User: The target is the transcriptional regulator CtsR from Bacillota.

Target sequence: MASLSDIIETFIKQMISDTNGAVEIQRNELANQFNCVPSQINYVISTRFTTDRGYYVESRRGGGGHVRIKRINVSRPGNYLMHIVSSMGNSISQQSAEVFINNFIDYDVISEREGYIMKAASSDRVIGPVPMPDRDMLRATLLKNMIMSLLV

Starting minibinder: MSRKDYIRIAKRYAEKNGGRLSPEDAIALMEDLKRRLGVDSPEVDELVERVLDAMGNDMMSAESVADIFYVILKDQ

Predicted starting complex, target first:
Amino acid sequence: MASLSDIIETFIKQMISDTNGAVEIQRNELANQFNCVPSQINYVISTRFTTDRGYYVESRRGGGGHVRIKRINVSRPGNYLMHIVSSMGNSISQQSAEVFINNFIDYDVISEREGYIMKAASSDRVIGPVPMPDRDMLRATLLKNMIMSLLV
Amino acid sequence: MSRKDYIRIAKRYAEKNGGRLSPEDAIALMEDLKRRLGVDSPEVDELVERVLDAMGNDMMSAESVADIFYVILKDQ
């Protein structure tokens, strides 16, 4: 018997496929429709719709449980960025992150201003309260998601 | 029945709407699939009801509905 999580995942994937590659989901409404708790919808979204699976998820604070899921467009320029993101790994130091960001600036992938913002937001000065090794893992996740937002 | 068979059958129900299925068409499709597979399961009926509720009044492609129903029915 297919699990409810598998059915929810398939339903969301097919809605994305049937649209222009994006869907907006109200988590509480979807949970009611599938007769499950909102935490199960959150679990499906967080585990089945990730950047390494080709999805970008945006949720809005104070947006009433709305989540936007978009399939990443993997055109030839996007394939290059996806390759770079994949090579970054699951953990990155501040020094390595700055090298990646500088390369993105040098290759006109991002503007110099965008690069300064990314460096500041992911720096130890900002995320330093998170202890190692989680800090470097958070930094990698932050950078991957910031870069992925440029592909949507 | 293969996933490709599900898609082929679903497309017959989508012909009048340019390859898309209304919830009513999806109901007819599921009844056809249940008949072909010999499925009589309250658990399947419950899952289908939840999918139809999530569709609301929206149209979905034959391929999309077929894929969802394949996941529901494949081990029946």

All structures and binding outcomes here are predicted from models of the complex, not measured.

In the first step, does the A54T variant still hold onto the target as well as the starting design?

Model: No, it is predicted to hold on far less well. Binder Ala54, in helix 3, nestles against target Phe11, Gln33 and Phe34. With threonine no reliable complex emerges, probably because the branched side chain needs too much room.

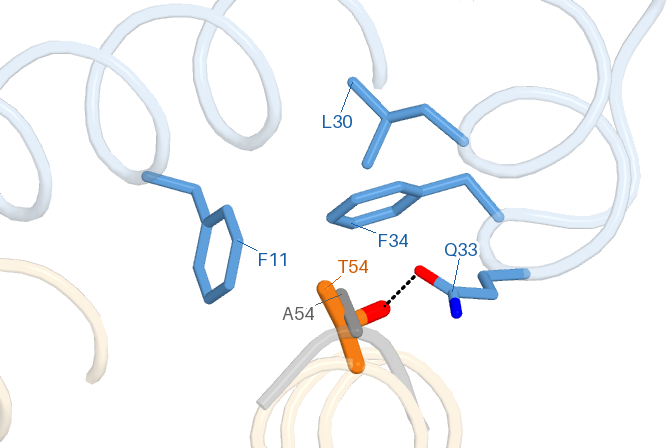
A54T beside target Phe11, Leu30, Gln33 and Phe34, with the old side chain gray, the new one orange and target residues blue. In every panel, a dashed line is a polar contact in that particular model; the text goes by what most predictions agree on, which may be fewer bonds.

User: Evaluate S64V+V65I: better binder, worse binder, or equivalent?

Model: A much worse binder in the prediction, with no dependable placement. In helix 4, binder Ser64 hydrogen-bonds to target Gln14 and Asp18, while binder Val65 makes no steady contact. Losing the serine hydroxyl is the likelier cause, though neither substitution is tested alone.

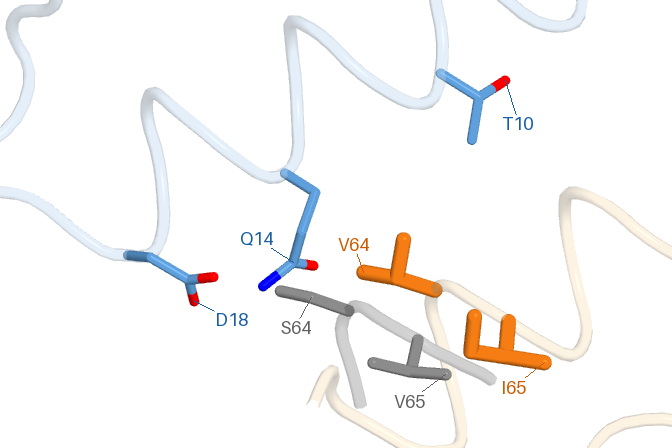
S64V+V65I near target Thr10, Gln14 and Asp18.

User: What outcome would you anticipate from R50V+A54S?

Model: A steep predicted decline. Binder Arg50, in helix 3, hydrogen-bonds to the backbone of target Phe34 and leans on Phe34 and Asn35. Valine cannot make that bond, and serine brings a polar group to alanine's largely aromatic niche. Either could explain why the binding mode becomes uncertain.

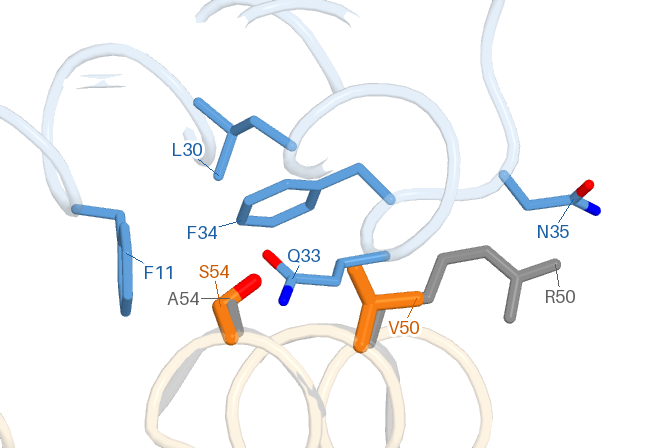
R50V+A54S laid onto the parent's pose, near target Phe11, Gln33, Phe34 and Asn35.

User: Does R50I hold on as well as the parent?

Model: No, predicted binding is far weaker, and the binder finds no convincing position. A substitution here can therefore disrupt the complex by itself, plausibly because isoleucine has no side-chain donor for the target's Phe34 backbone.

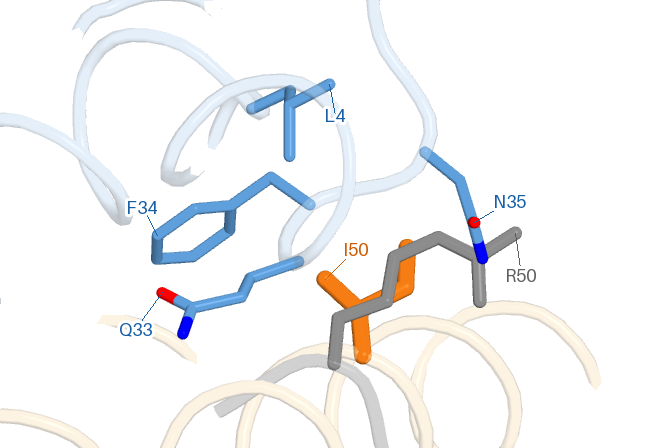
R50I with target Leu4, Gln33, Phe34 and Asn35.

User: Is D53R better, worse, or equivalent?

Model: Better, by prediction, and it becomes the parent. Binder Asp53, in helix 3, only rests against target Gln33. Arginine keeps that contact and adds a hydrogen bond to the Gln33 backbone, which its long donor side chain seems well suited to reach. Binder Met60 also gains contact with target Phe11.

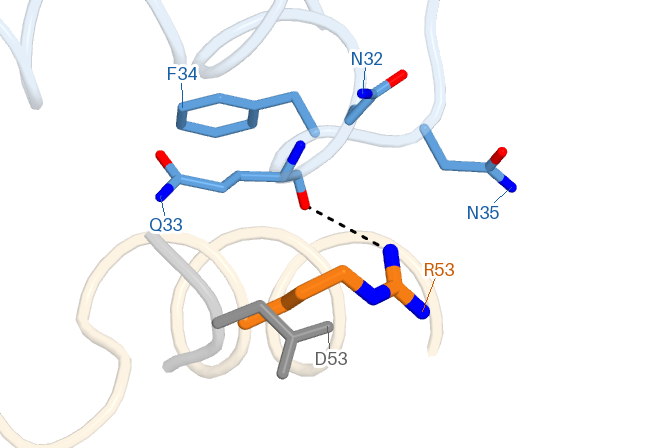
D53R with target Asn32, Gln33, Phe34 and Asn35.

User: What would you expect from M60S+D75W?

Model: A large predicted decline, leaving no trustworthy arrangement. Both binder residues sit in loops: Met60 lies against target Phe11, and Asp75 grazes target Met1. Serine may give up hydrophobic packing, or tryptophan may crowd the target's N-terminus, but their effects cannot be separated.

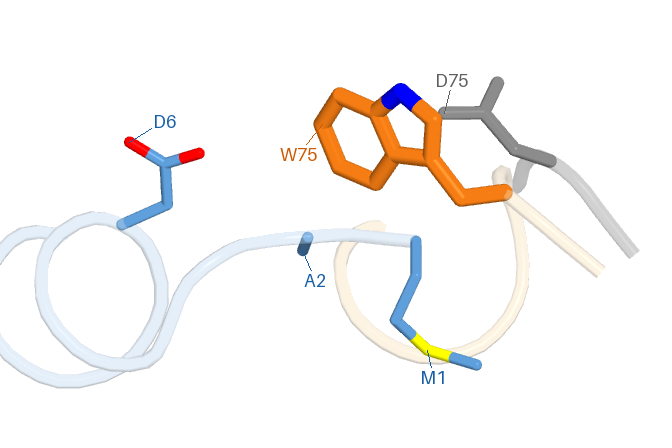
D75W laid onto the parent's pose, near target Met1, Ala2 and Asp6.

User: With R50Q, does the binder hold on as well as before?

Model: Yes, about as well in the model, and the parent keeps Arg50. Glutamine loses arginine's contact with target Leu4 but preserves both the packing and the backbone hydrogen bond at target Phe34. Binder Ala54 picks up target Gln33. A neutral donor apparently suffices here.

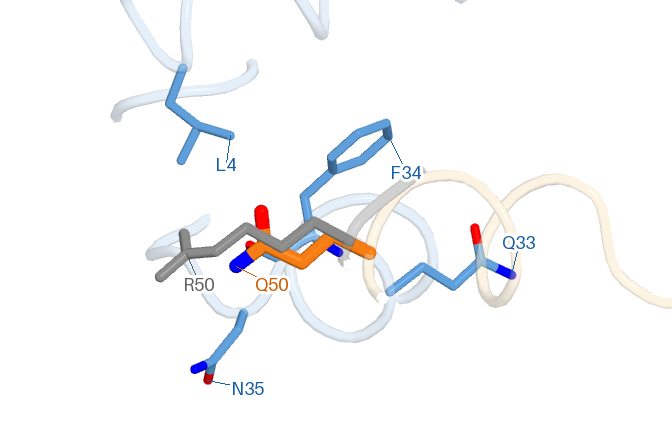
R50Q beside target Leu4, Gln33, Phe34 and Asn35.

User: Evaluate D32E+D67N: better, worse, or equivalent?

Model: A far better predicted binder, so both substitutions join the parent. Binder position 32, in helix 2, has no lasting target contact either way. In helix 4, Asn67 touches and hydrogen-bonds to target Gln14, just as Asp67 does. A neutral amide may partner glutamine better, but the contacts do not explain the gain, and neither substitution can take sole credit.

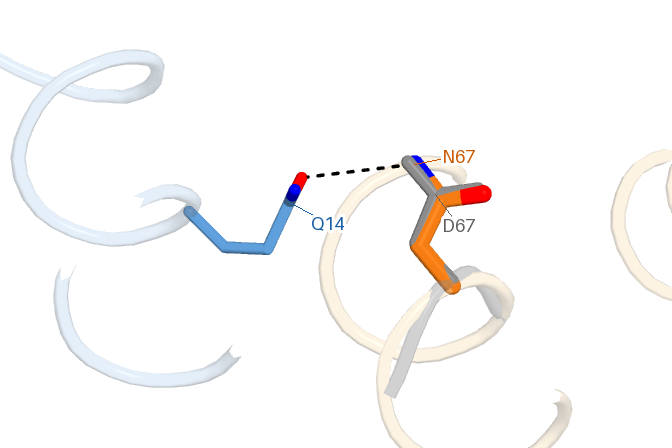
D67N beside target Gln14.

User: If you tried D58R, what would you anticipate?

Model: A predicted improvement, which is carried forward. Binder Asp58, in the loop between helices 3 and 4, has no steady target contact, and arginine only brushes target Phe11 and Met15. Binder Arg50 gains contact with target Asn35. Such small changes leave the cause unclear.

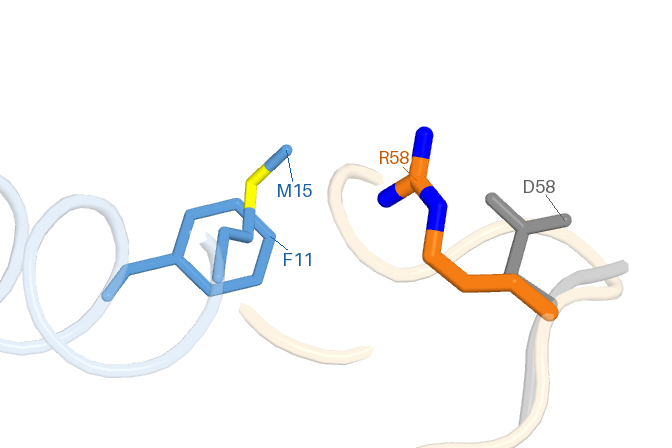
D58R near target Phe11 and Met15.

User: Does the R50T variant hold on as well as this parent?

Model: No, it is predicted to hold on less well. Threonine still touches target Phe34 but loses the backbone hydrogen bond, probably being too short to reach as arginine and glutamine do. Binder Ala54, Val71 and Asp75 also lose contact with target Gln33, Asp6 and Met1, respectively.

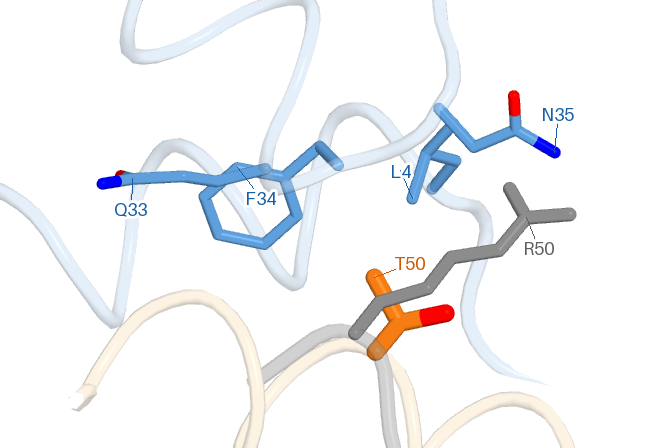
R50T with target Leu4, Gln33, Phe34 and Asn35.

User: Is S64Y a better, worse, or equivalent binder?

Model: Far worse, according to the prediction. Binder Ser64 hydrogen-bonds to target Asp18 and to both the side chain and backbone of target Gln14. Tyrosine yields no well-defined complex, presumably because its ring cannot fit this close polar network.

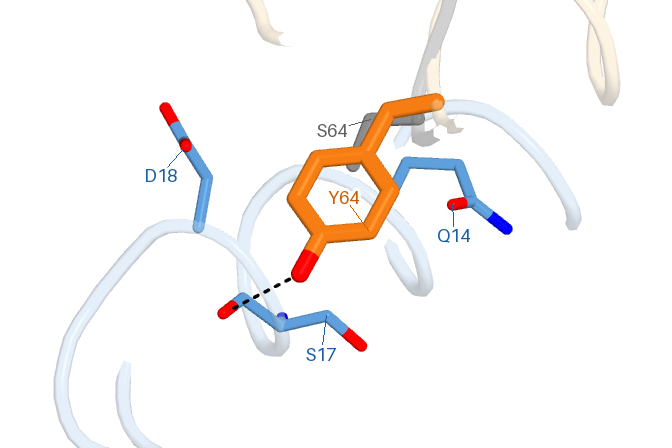
S64Y near target Gln14, Ser17 and Asp18.

User: What outcome would you expect for I72Y?

Model: A sharp decline in computed binding. Binder Ile72, in helix 4, sits against target Ile7. Tyrosine keeps that contact and reaches target Met1, but binder Arg50 and Ala54 part from target Asn35 and Gln33, and binder Ser64 loses its bond to the target's Gln14 backbone. The larger ring may lever the binder out of position.

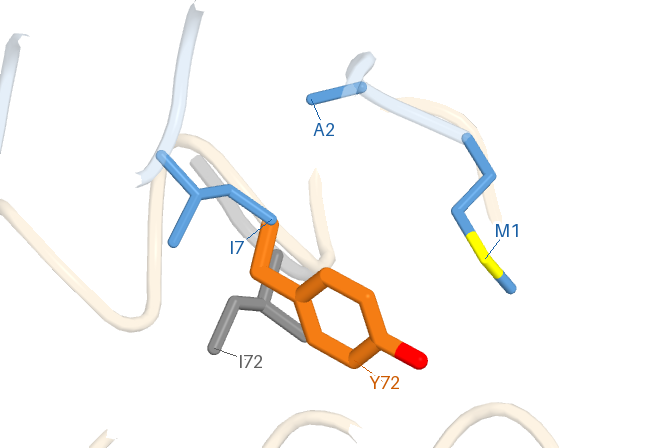
I72Y with target Met1, Ala2 and Ile7.

User: Does M60R keep the parent's hold on the target?

Model: No, its modeled hold is far weaker. Binder Met60 packs against target Phe11 and Gln14, whereas arginine merely skims Phe11 and Met15. Binder Ser61, Ser64 and Asp75 each lose a hydrogen bond, to target Asp18, Gln14 and Met1, respectively. A charged group seems poorly suited to this aromatic patch.

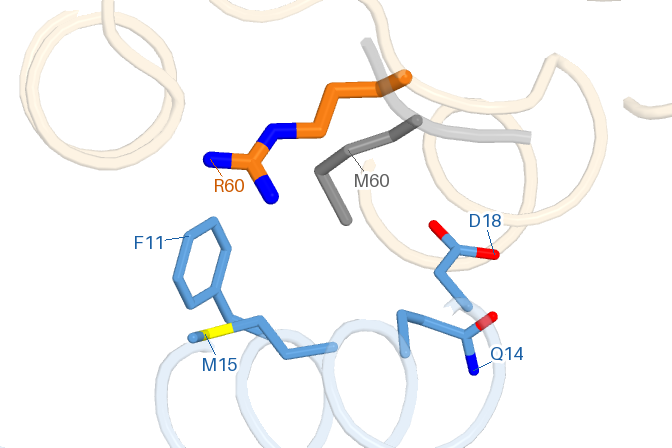
M60R near target Phe11, Gln14, Met15 and Asp18.

User: Evaluate I68R: better, worse, or equivalent?

Model: Much worse by prediction, with no credible docking. Binder Ile68, in helix 4, fits among target Thr10, Phe11 and Gln14 at the heart of the interface. Arginine would likely bury a long, charged side chain where compact nonpolar packing is needed.

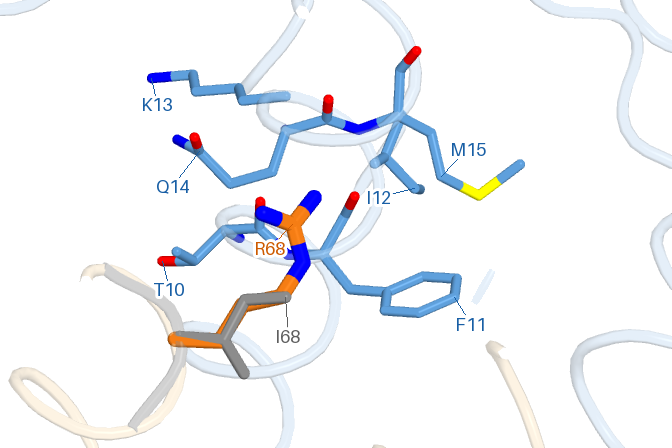
I68R laid onto the parent's pose, with target Thr10 through Met15.

User: What would you anticipate from R3K?

Model: Essentially no predicted change, so the parent stays. Binder position 3, in helix 1, makes no sustained target contact with either side chain, and both are positively charged.

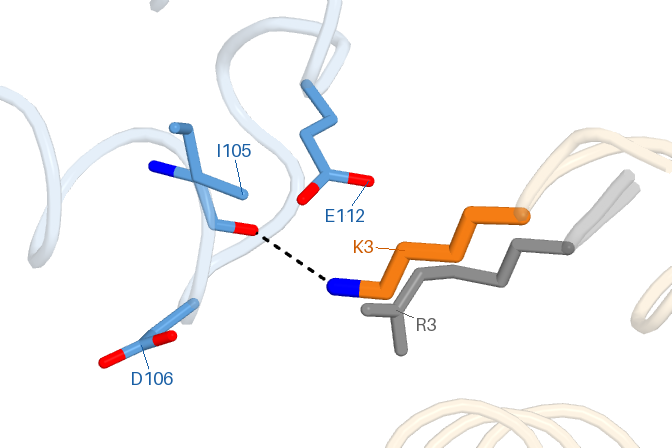
R3K with target Ile105, Asp106 and Glu112.

User: Does R53Y hold on as well as the parent?

Model: No, it is expected to hold on less well. Tyrosine rests against target Gln33 but, like aspartate, lacks arginine's hydrogen bond to its backbone, which suggests that this bond matters. Binder Ser64 also loses its bond to the target's Gln14 backbone.

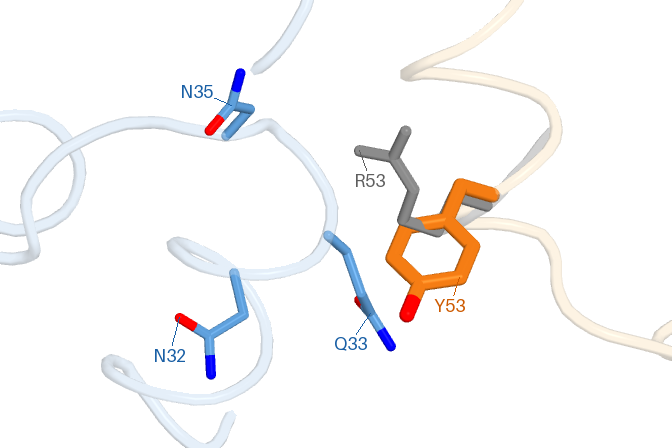
R53Y beside target Asn32, Gln33 and Asn35.

User: Which design is best overall?

Model: The one carrying D32E+D53R+D58R+D67N. It is predicted to bind far better than the start, and its interface is modeled with confidence.

Its sequence: MSRKDYIRIAKRYAEKNGGRLSPEDAIALMEELKRRLGVDSPEVDELVERVLRAMGNRMMSAESVANIFYVILKDQ

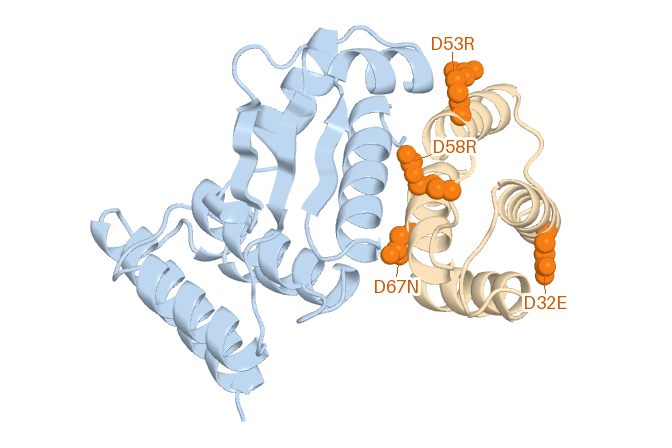
The final complex, with the target pale blue, the binder pale orange and side chains that differ from the start as orange spheres.

User: What does this target want from a binder?

Model: The predictions favor a closely fitted nonpolar center. Binder Leu47, Val71 and Ile72 cover target Ile7, while a small Ala54, a flexible Met60 and a compact Ile68 surround target Phe11.

Around that center, they favor hydrogen bonds from side chains of suitable length. Binder position 50 takes arginine or glutamine, and position 53 arginine, to reach the backbone of target Phe34 and Gln33. Binder Ser61 and Ser64 engage target Asp18, and Ser64 and Asn67 engage target Gln14. Binder Asn67 is supported only together with Glu32, and Arg58 helps at the rim for uncertain reasons.

In the binder, the predictions argue against beta-branched residues at 50 and 54, tyrosine at 53, 64 or 72, and arginine at 60 or 68.